Engineer: A glutamate sits near the end of a helix on this target, a putative DNA-binding protein from Pseudomonadota, beside a patch of leucines. The target sequence is: MSSLSAHFGRVVRQHREQRRWSQELLAHRAEINRSYLGEVERGDAVPSLATMSKLATALDVRLSSLLARCEQEPQAEGAAG

The starting nanobody is: EVQLVESGGGLVQAGGSLRLFCAASGFVSSSDFFAWLRQAPGKRREWVALISSRGLTAYAKSVKDRFTISRDNAKNTVSLQMNSLKPEDTAIYFCAKLRVGYTIEVDSWGQGTQVTVSS

In silico complex, binder last:
């Protein structure tokens, strides 16, 4: 079973790195703890619905766009789909 | 216009299992996201599990590895398998259809089903 949390973390990191932002900058913009952002990006923490929304807003993208990216990703971490 | 009806709640001993069901009627798009939320006595309603239109799942930390959300698009149902139940899982559980845009919003709610876990 593919985890939305793992996919979401990778998509967030990709968007952040595309902007050449540090984790500190994204966390500040999203008003979340930087260490927590690190966990979310690695798939180690499960973001709440509110956190997902904060991250989308901080990245200035629609949350629907981030989640659509999550659903399009190949299952790089697992063949167990 | 969409109606959600939860069932499967009840009283269970700690360590036990329950499976909740949510039946959706009315117009349900294959692109809809669904969630289970719960509200314990004296607490705010919190999300428990989310399932995307393509079946990707996310869980609150407190229930990860114990609960499994699934959906059956042919029957327009969403279910929540709850294993290794703890007294702190006691709550009214709500099924929700989600609208996802710039943020996530609950589009429709069910009436809820009571789950009580005795120690």
């Amino acid at each position: 079973m593919s985890s939305l949390s793992a996919h979401f973390g990778r998509v967030v990191r990709q968007h952040r790195e595309q902007r050449r932002w540090s984790q500190e900058l994204l966390a500040h913009r999203a008003e979340i703890n930087r260490s927590y952002l690190g966990e979310v990006e690695r798939g180690d923490a499960v973001p709440s619905l509110a956190t997902m929304s904060k991250l989308a807003t901080a990245l200035d993208v629609r949350l629907s766009s981030l989640l659509a990216r999550c659903e399009q990703e190949p299952q790089a971490e697992g063949a167990a789909g | 216009e969409v109606q959600l009806v939860e069932s499967g709640g009840g009283l269970v001993q700690a360590g036990g299992s329950l499976r909740l069901f949510c039946a959706a009627s009315g117009f349900v798009s294959s692109s809809d996201f669904f969630a289970w939320l719960r509200q314990a006595p004296g607490k705010r309603r919190e999300w428990v599990a989310l399932i995307s239109s393509r079946g990707l799942t996310a869980y609150a930390k407190s229930v990860k590895d114990r609960f499994t959300i699934s959906r059956d698009n042919a029957k327009n149902t969403v279910s929540l398998q709850m294993n290794s139940l703890k007294p702190e899982d006691t709550a009214i559980y709500f099924c929700a259809k989600l609208r996802v845009g710039y943020t996530i919003e609950v589009d429709s709610w069910g009436q809820g089903t009571q789950v009580t876990v005795s120690s």

Numbering each chain sequentially, how do they meet?

Analyst: That glutamate, target E71, hydrogen bonds with the binder's CDR2, while CDR3 lies against target L49, L63 and L67. All structures and binding outcomes here are computed predictions, not measurements.

Engineer: Would a mutant with L56I in CDR2 and T103L in CDR3 outcompete the starting design?

Analyst: No, it is predicted to lose. Binder L56 originally touches target S2, L4, H7, C70 and E71, and T103 rests on target S53. The mutant has no reliable placement, so neither replacement can be singled out. The start remains the working design.

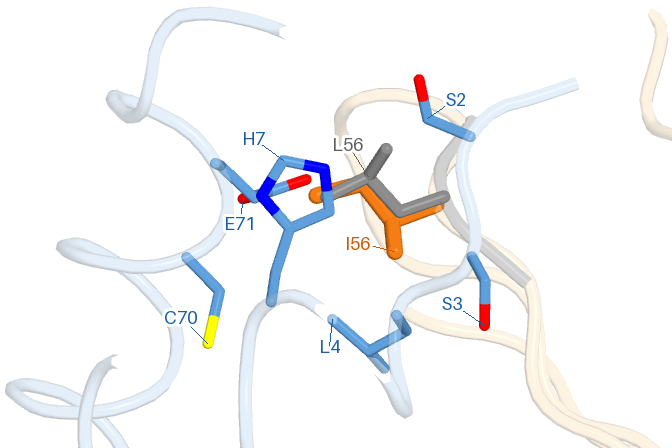
L56I is overlaid on the earlier pose near target L4, H7 and E71, with the old side chain gray, the new orange and target residues blue. The close-ups each come from a single predicted structure, whose polar contacts are dashed; the text goes by what most predictions agree on, which may be fewer bonds.

Engineer: Are S53P in CDR2 and Y102W in CDR3 tolerated without loss of affinity?

Analyst: Yes, and predicted affinity even improves. Proline gives up serine's hydrogen bonds to target E71, though binder R54 gains one to the backbone of target E73. Tryptophan keeps tyrosine's contacts with target V61 and R62 and adds a backbone hydrogen bond with L63. A broader ring or a stiffer CDR2 could be responsible. Both replacements enter the working design.

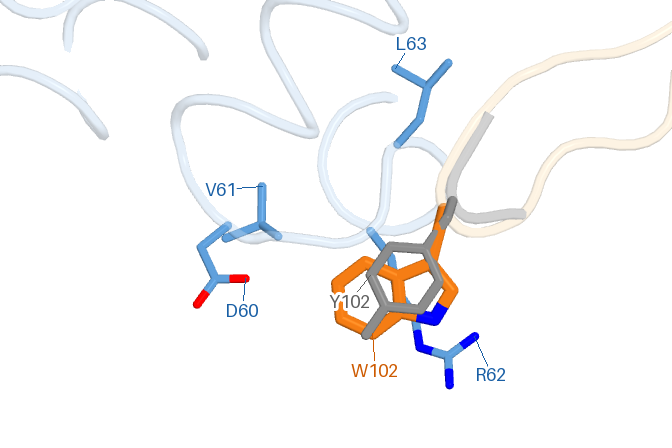
Y102W is shown beside target V61, R62 and L63.

Engineer: Is a mutant with F33V in CDR1, R54N and T103F predicted to bind more strongly?

Analyst: No, it appears to bind more weakly and is dropped. Its pose is uncertain. Shorter side chains might cost F33's contact with target L67 and R54's with target E71, while phenylalanine might crowd target S53.

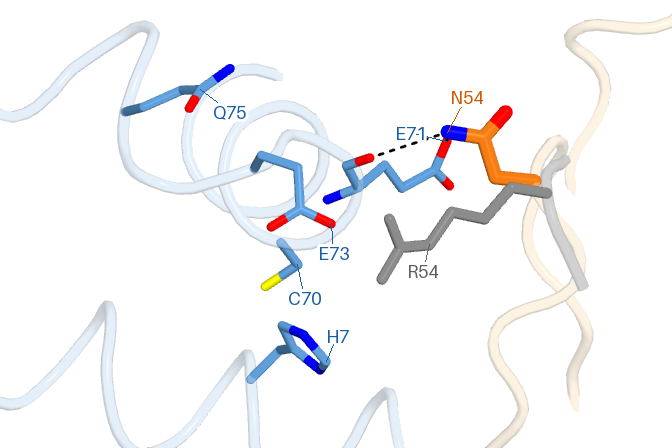
R54N is shown near target E71 and E73.

Engineer: Are P53S, G55S and W102F together favourable or unfavourable for binding?

Analyst: Unfavourable, by prediction, so the working design stands. Binder S53 recovers its hydrogen bonds to target E71, and position 55 still only grazes target S2. Phenylalanine keeps target R62 but loses V61, and R54's bond to target E73 disappears. The restored hydrogen bonds apparently do not compensate.

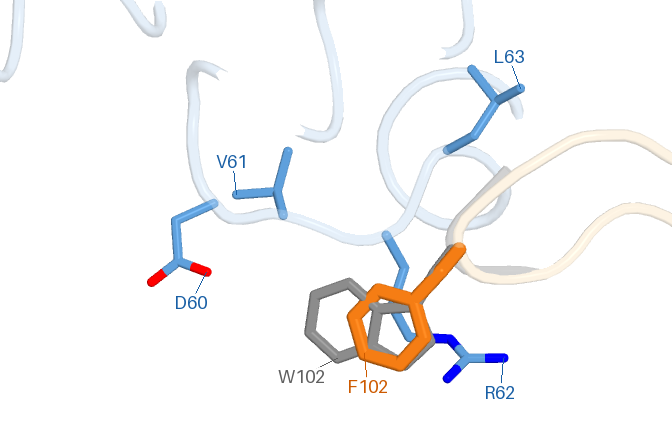
W102F is shown beside target V61 and R62.

Engineer: Would G55T, L56M and W102G outcompete the working design?

Analyst: No, this mutant is expected to lose and is set aside. Threonine hardly engages target S2, and methionine trades S2 for E71 while keeping L4 and H7. Glycine retains the backbone bond with target L63 but has no side chain to cover V61 and R62, a plausible cost.

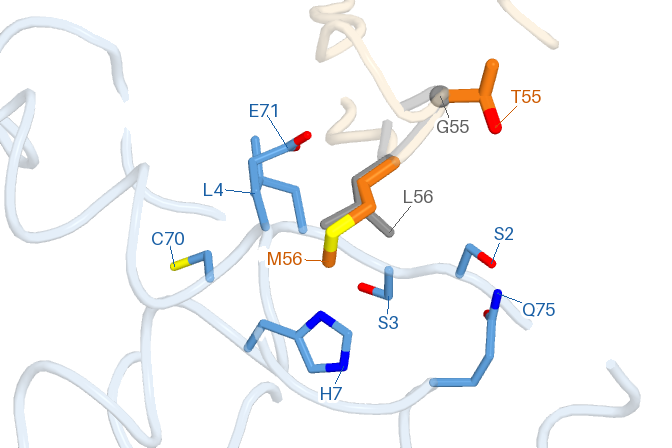
L56M and G55T are shown near target S2, L4, H7 and E71.

Engineer: Are F33Y and, in CDR2, S52T tolerated without loss of affinity?

Analyst: Yes, with predicted affinity about unchanged. Tyrosine stays on target L67 and adds a hydrogen bond to E71. Threonine keeps serine's bond to E71 and adds packing against it and target L4. Losing R54's bond to target E73 may offset these gains. The pair is not adopted.

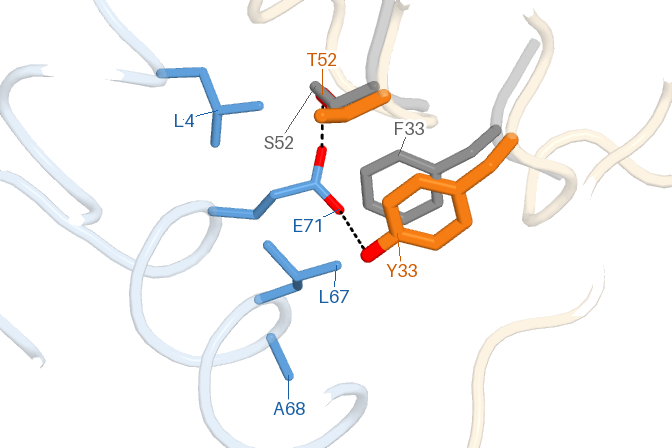
S52T and F33Y are shown with target L4, L67 and E71.

Engineer: Is the P53S, W102Y and T103D mutant predicted to bind more strongly?

Analyst: No, it appears far weaker and is discarded. No dependable pose emerges. Besides undoing the earlier proline and tryptophan, it puts a charge where T103 meets target S53, and stripping water from an aspartate there could be costly.

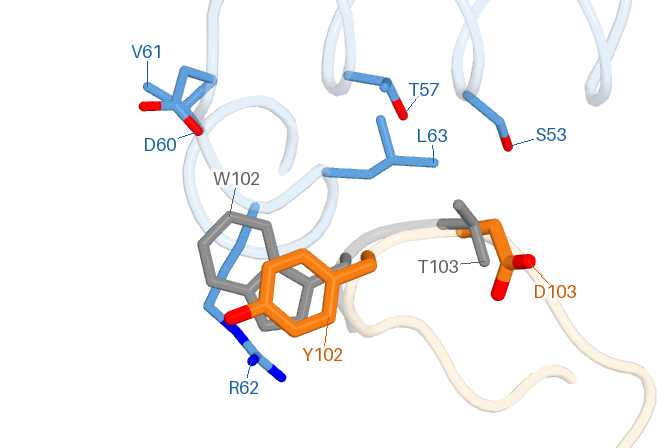
W102Y and T103D are shown near target S53, V61 and R62.

Engineer: Are L98Y, W102Q and I104L, all in CDR3, favourable or unfavourable?

Analyst: Unfavourable in the prediction, so none is kept. Tyrosine makes fuller contact with target L49 than L98 does, but glutamine loses target V61 and the backbone bond with L63. Leucine still touches target L49 and L63, yet lacks I104's backbone bond to target S53. The loop seems less well anchored.

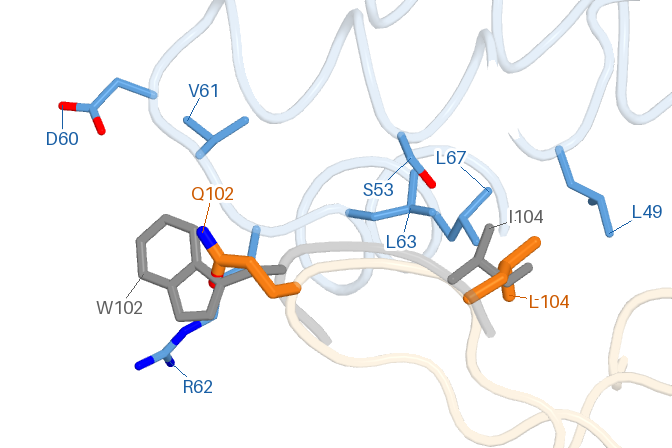
W102Q and I104L are shown with target L49, S53, R62 and L63.

Engineer: Would F34Y in CDR1, with S52T and Y59I in CDR2, outcompete the working design?

Analyst: Yes, it is predicted to, and all three carry forward. Threonine again adds packing on target L4 and E71. Nearby, binder L56 gains target C70 and E71, and binder A58 gains target L4. Position 34 has no lasting contact before or after, and 59 only brushes target V46. The contacts do not explain why this combination helps when S52T with F33Y does not.

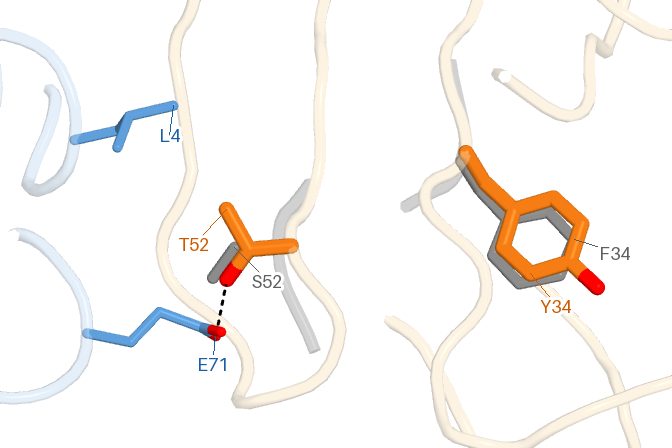
S52T and F34Y are shown with target L4 and E71.

Engineer: Are P53S and W102Y tolerated without loss of affinity?

Analyst: No, predicted affinity falls, so P53 and W102 stay. Serine regains its hydrogen bonds to target E71, while tyrosine keeps target R62 and the L63 backbone bond but loses V61. Since that bond survives, coverage of V61 or proline's rigidity is the likelier advantage of the retained pair.

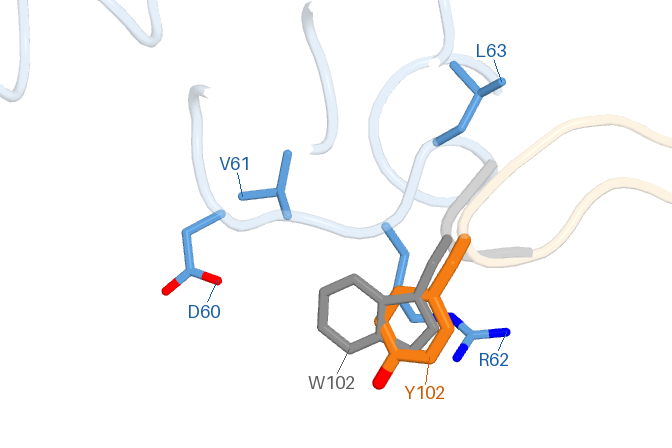
W102Y is shown beside target V61, R62 and L63.

Engineer: Is the L98N and I104P mutant predicted to bind more strongly?

Analyst: No, it appears much weaker and is dropped. It cannot be placed with confidence. L98 has no steady contact to lose, whereas I104 sits against target L49 and L63 and bonds through its backbone to target S53. Proline lacks an amide hydrogen and constrains the loop, so it may disrupt both roles.

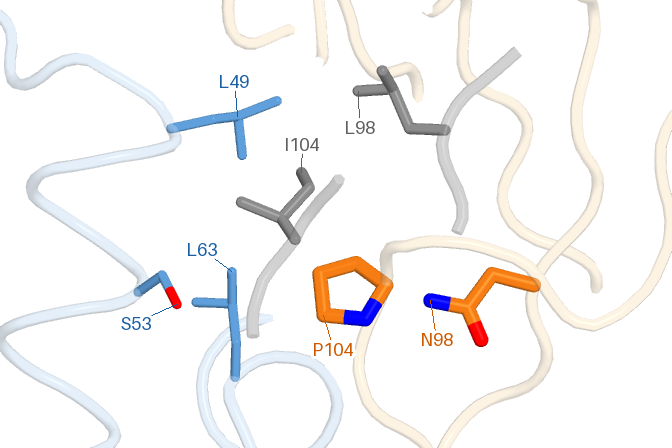
I104P and L98N are shown near target L49, S53 and L63.

Engineer: Is F33Y with A58L, in CDR2, favourable or unfavourable?

Analyst: Favourable, as modelled, and both join the working design. Alanine reaches only target L4, whereas leucine also reaches S5, V46 and M52. Position 33 touches target L67 with either ring. Filling a largely nonpolar space with leucine is the likelier explanation, although no mutant isolates it.

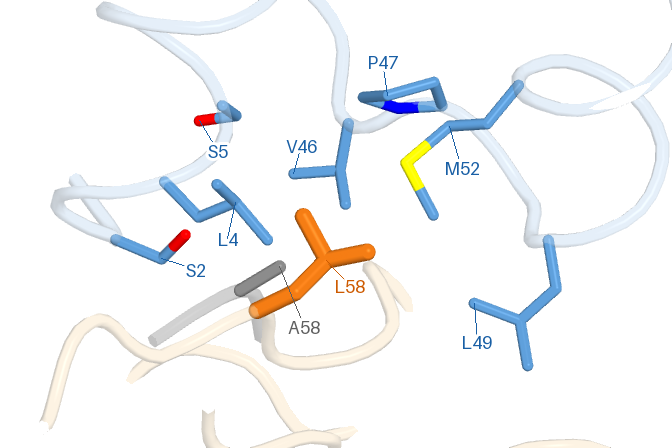
A58L is shown among target L4, S5, V46 and M52.

Engineer: Would T103S with I104K outcompete that design?

Analyst: No, it is predicted to lose by a wide margin and is not kept. Without a trustworthy pose, the reason is inferred: lysine brings a charge to where isoleucine meets the nonpolar target L49 and L63. Serine also removes a methyl group beside target S53.

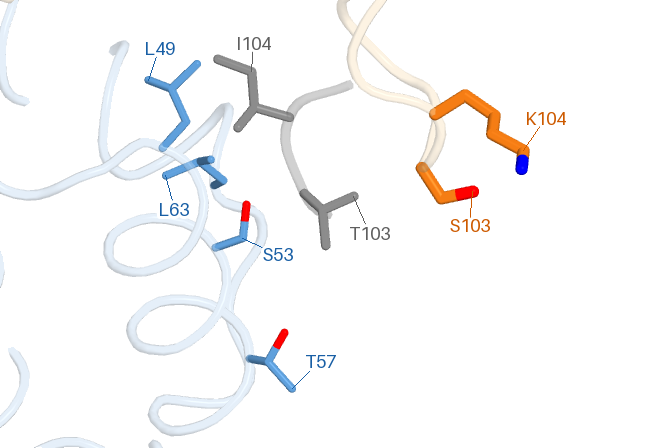
I104K and T103S are overlaid on the earlier pose near target L49, S53 and L63.

Engineer: Are V100Y and T103I in CDR3 tolerated without loss of affinity?

Analyst: No, computed affinity drops sharply, and neither is retained. Valine touches target L63 and S64, while tyrosine shifts to S64 and L67. Isoleucine keeps threonine's contact with target S53. In CDR2, R54 gains bonds to target H7 and E73, but L56 loses target E71. The added bulk may shift how the whole binder sits.

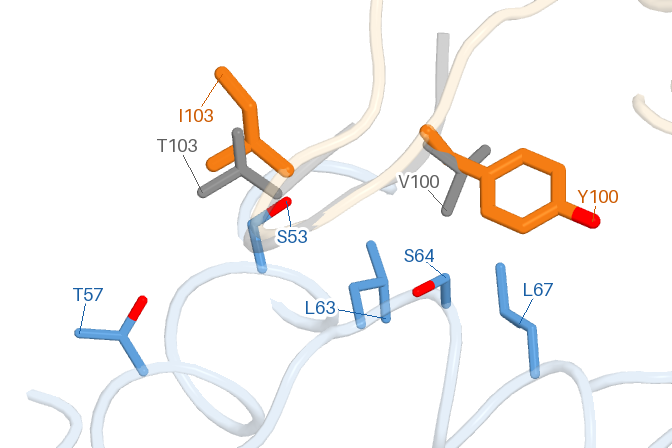
V100Y and T103I are shown with target S53, L63, S64 and L67.

Engineer: Is the T52K and V100N mutant predicted to bind more strongly?

Analyst: No, it appears far weaker, so the working design is unchanged. No convincing pose is found. Lysine might seem a natural partner for target E71, but it may be too long for threonine's place between target L4 and E71. Asparagine also puts a polar group where valine meets target L63.

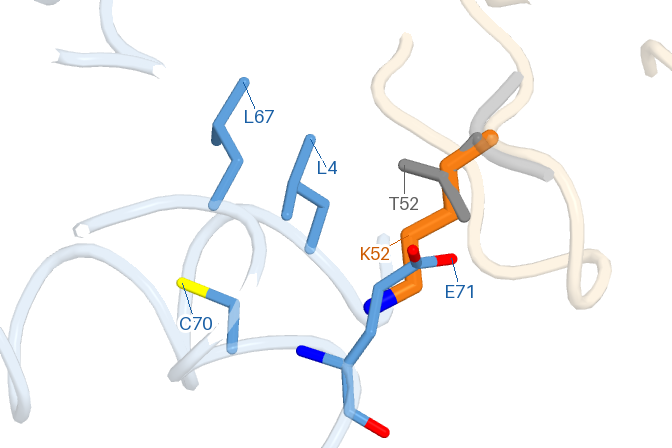
T52K is overlaid on the earlier pose near target L4 and E71.

Engineer: Are R54Q, L56I and I104V favourable or unfavourable?

Analyst: Strongly unfavourable, by prediction, and they are left out. Glutamine still touches target E71 but loses R54's hydrogen bonds, and I56 loses target L4 and H7. Binder T52 also loses target L4 and its E71 bond, and Y33 leaves target L67. Valine preserves I104's contacts, which points toward CDR2 as the trouble.

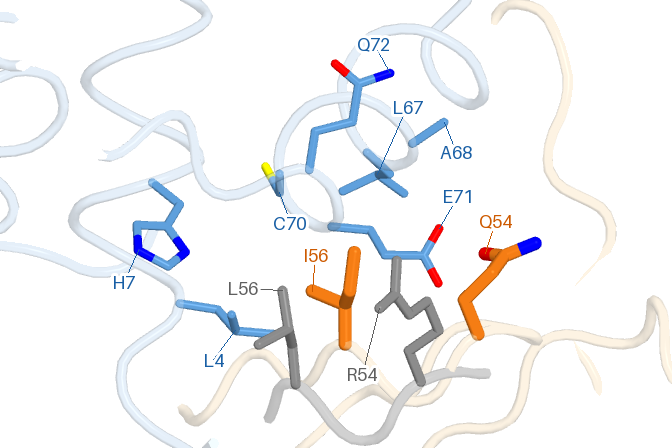
L56I and R54Q are shown near target L4, H7, C70 and E71.

Engineer: Would Y33H, L58A and W102Y outcompete the working design?

Analyst: No, the mutant is expected to lose heavily. Histidine scarcely reaches target L67, alanine gives up target S5, V46 and M52, and tyrosine loses target V61. Binder V100 picks up target L67, but that apparently cannot make up for thinner packing across the interface.

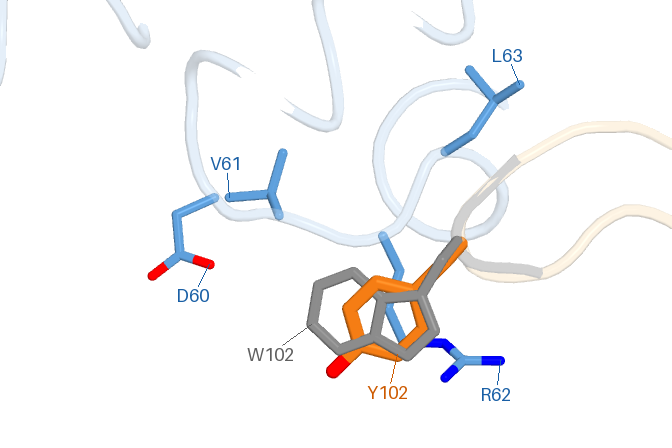
W102Y is shown beside target V61 and R62.

Engineer: Which design is best overall?

Analyst: The working design, carrying F33Y, F34Y, S52T, S53P, A58L, Y59I and Y102W. It is predicted to bind far better than the start, with moderate confidence in its interface. Its sequence is: EVQLVESGGGLVQAGGSLRLFCAASGFVSSSDYYAWLRQAPGKRREWVALITPRGLTLIAKSVKDRFTISRDNAKNTVSLQMNSLKPEDTAIYFCAKLRVGWTIEVDSWGQGTQVTVSS

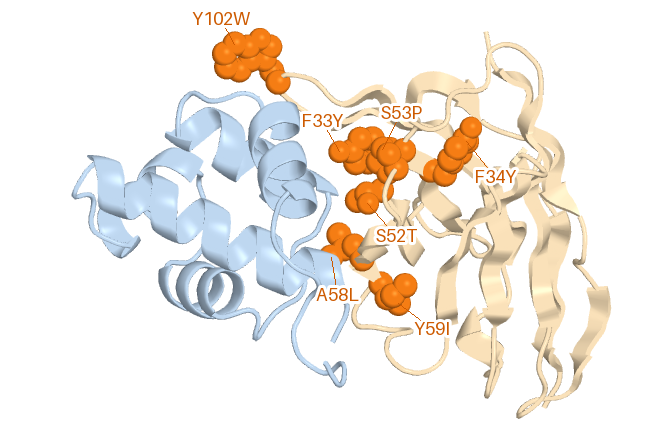
The final complex shows the target in pale blue and the binder in pale orange, with side chains that differ from the start as orange spheres.

Engineer: What does this target want from a binder?

Analyst: The predictions favour fitted packing around backbone hydrogen bonds, which join binder T57 to target L4, G101 and W102 to target L63, and I104 to target S53. In CDR2 they favour compact T52 and hydrogen-bonding R54 at target E71, proline between them, and leucines at 56 and 58 around target L4. An aromatic ring at binder position 33 covers target L67. In CDR3 they favour small V100 and T103, broad W102 over target V61 and R62, and nonpolar I104 against target L49 and L63.

Because the replacements come in groups, individual preferences remain inferences. The predictions lean against smaller side chains at binder positions 58 and 102, isoleucine at 56, lysine at 52, extra bulk at 100 or 103, charge at 103 or 104, and proline at 104. They also discourage giving up packing just to add hydrogen bonds to target E71.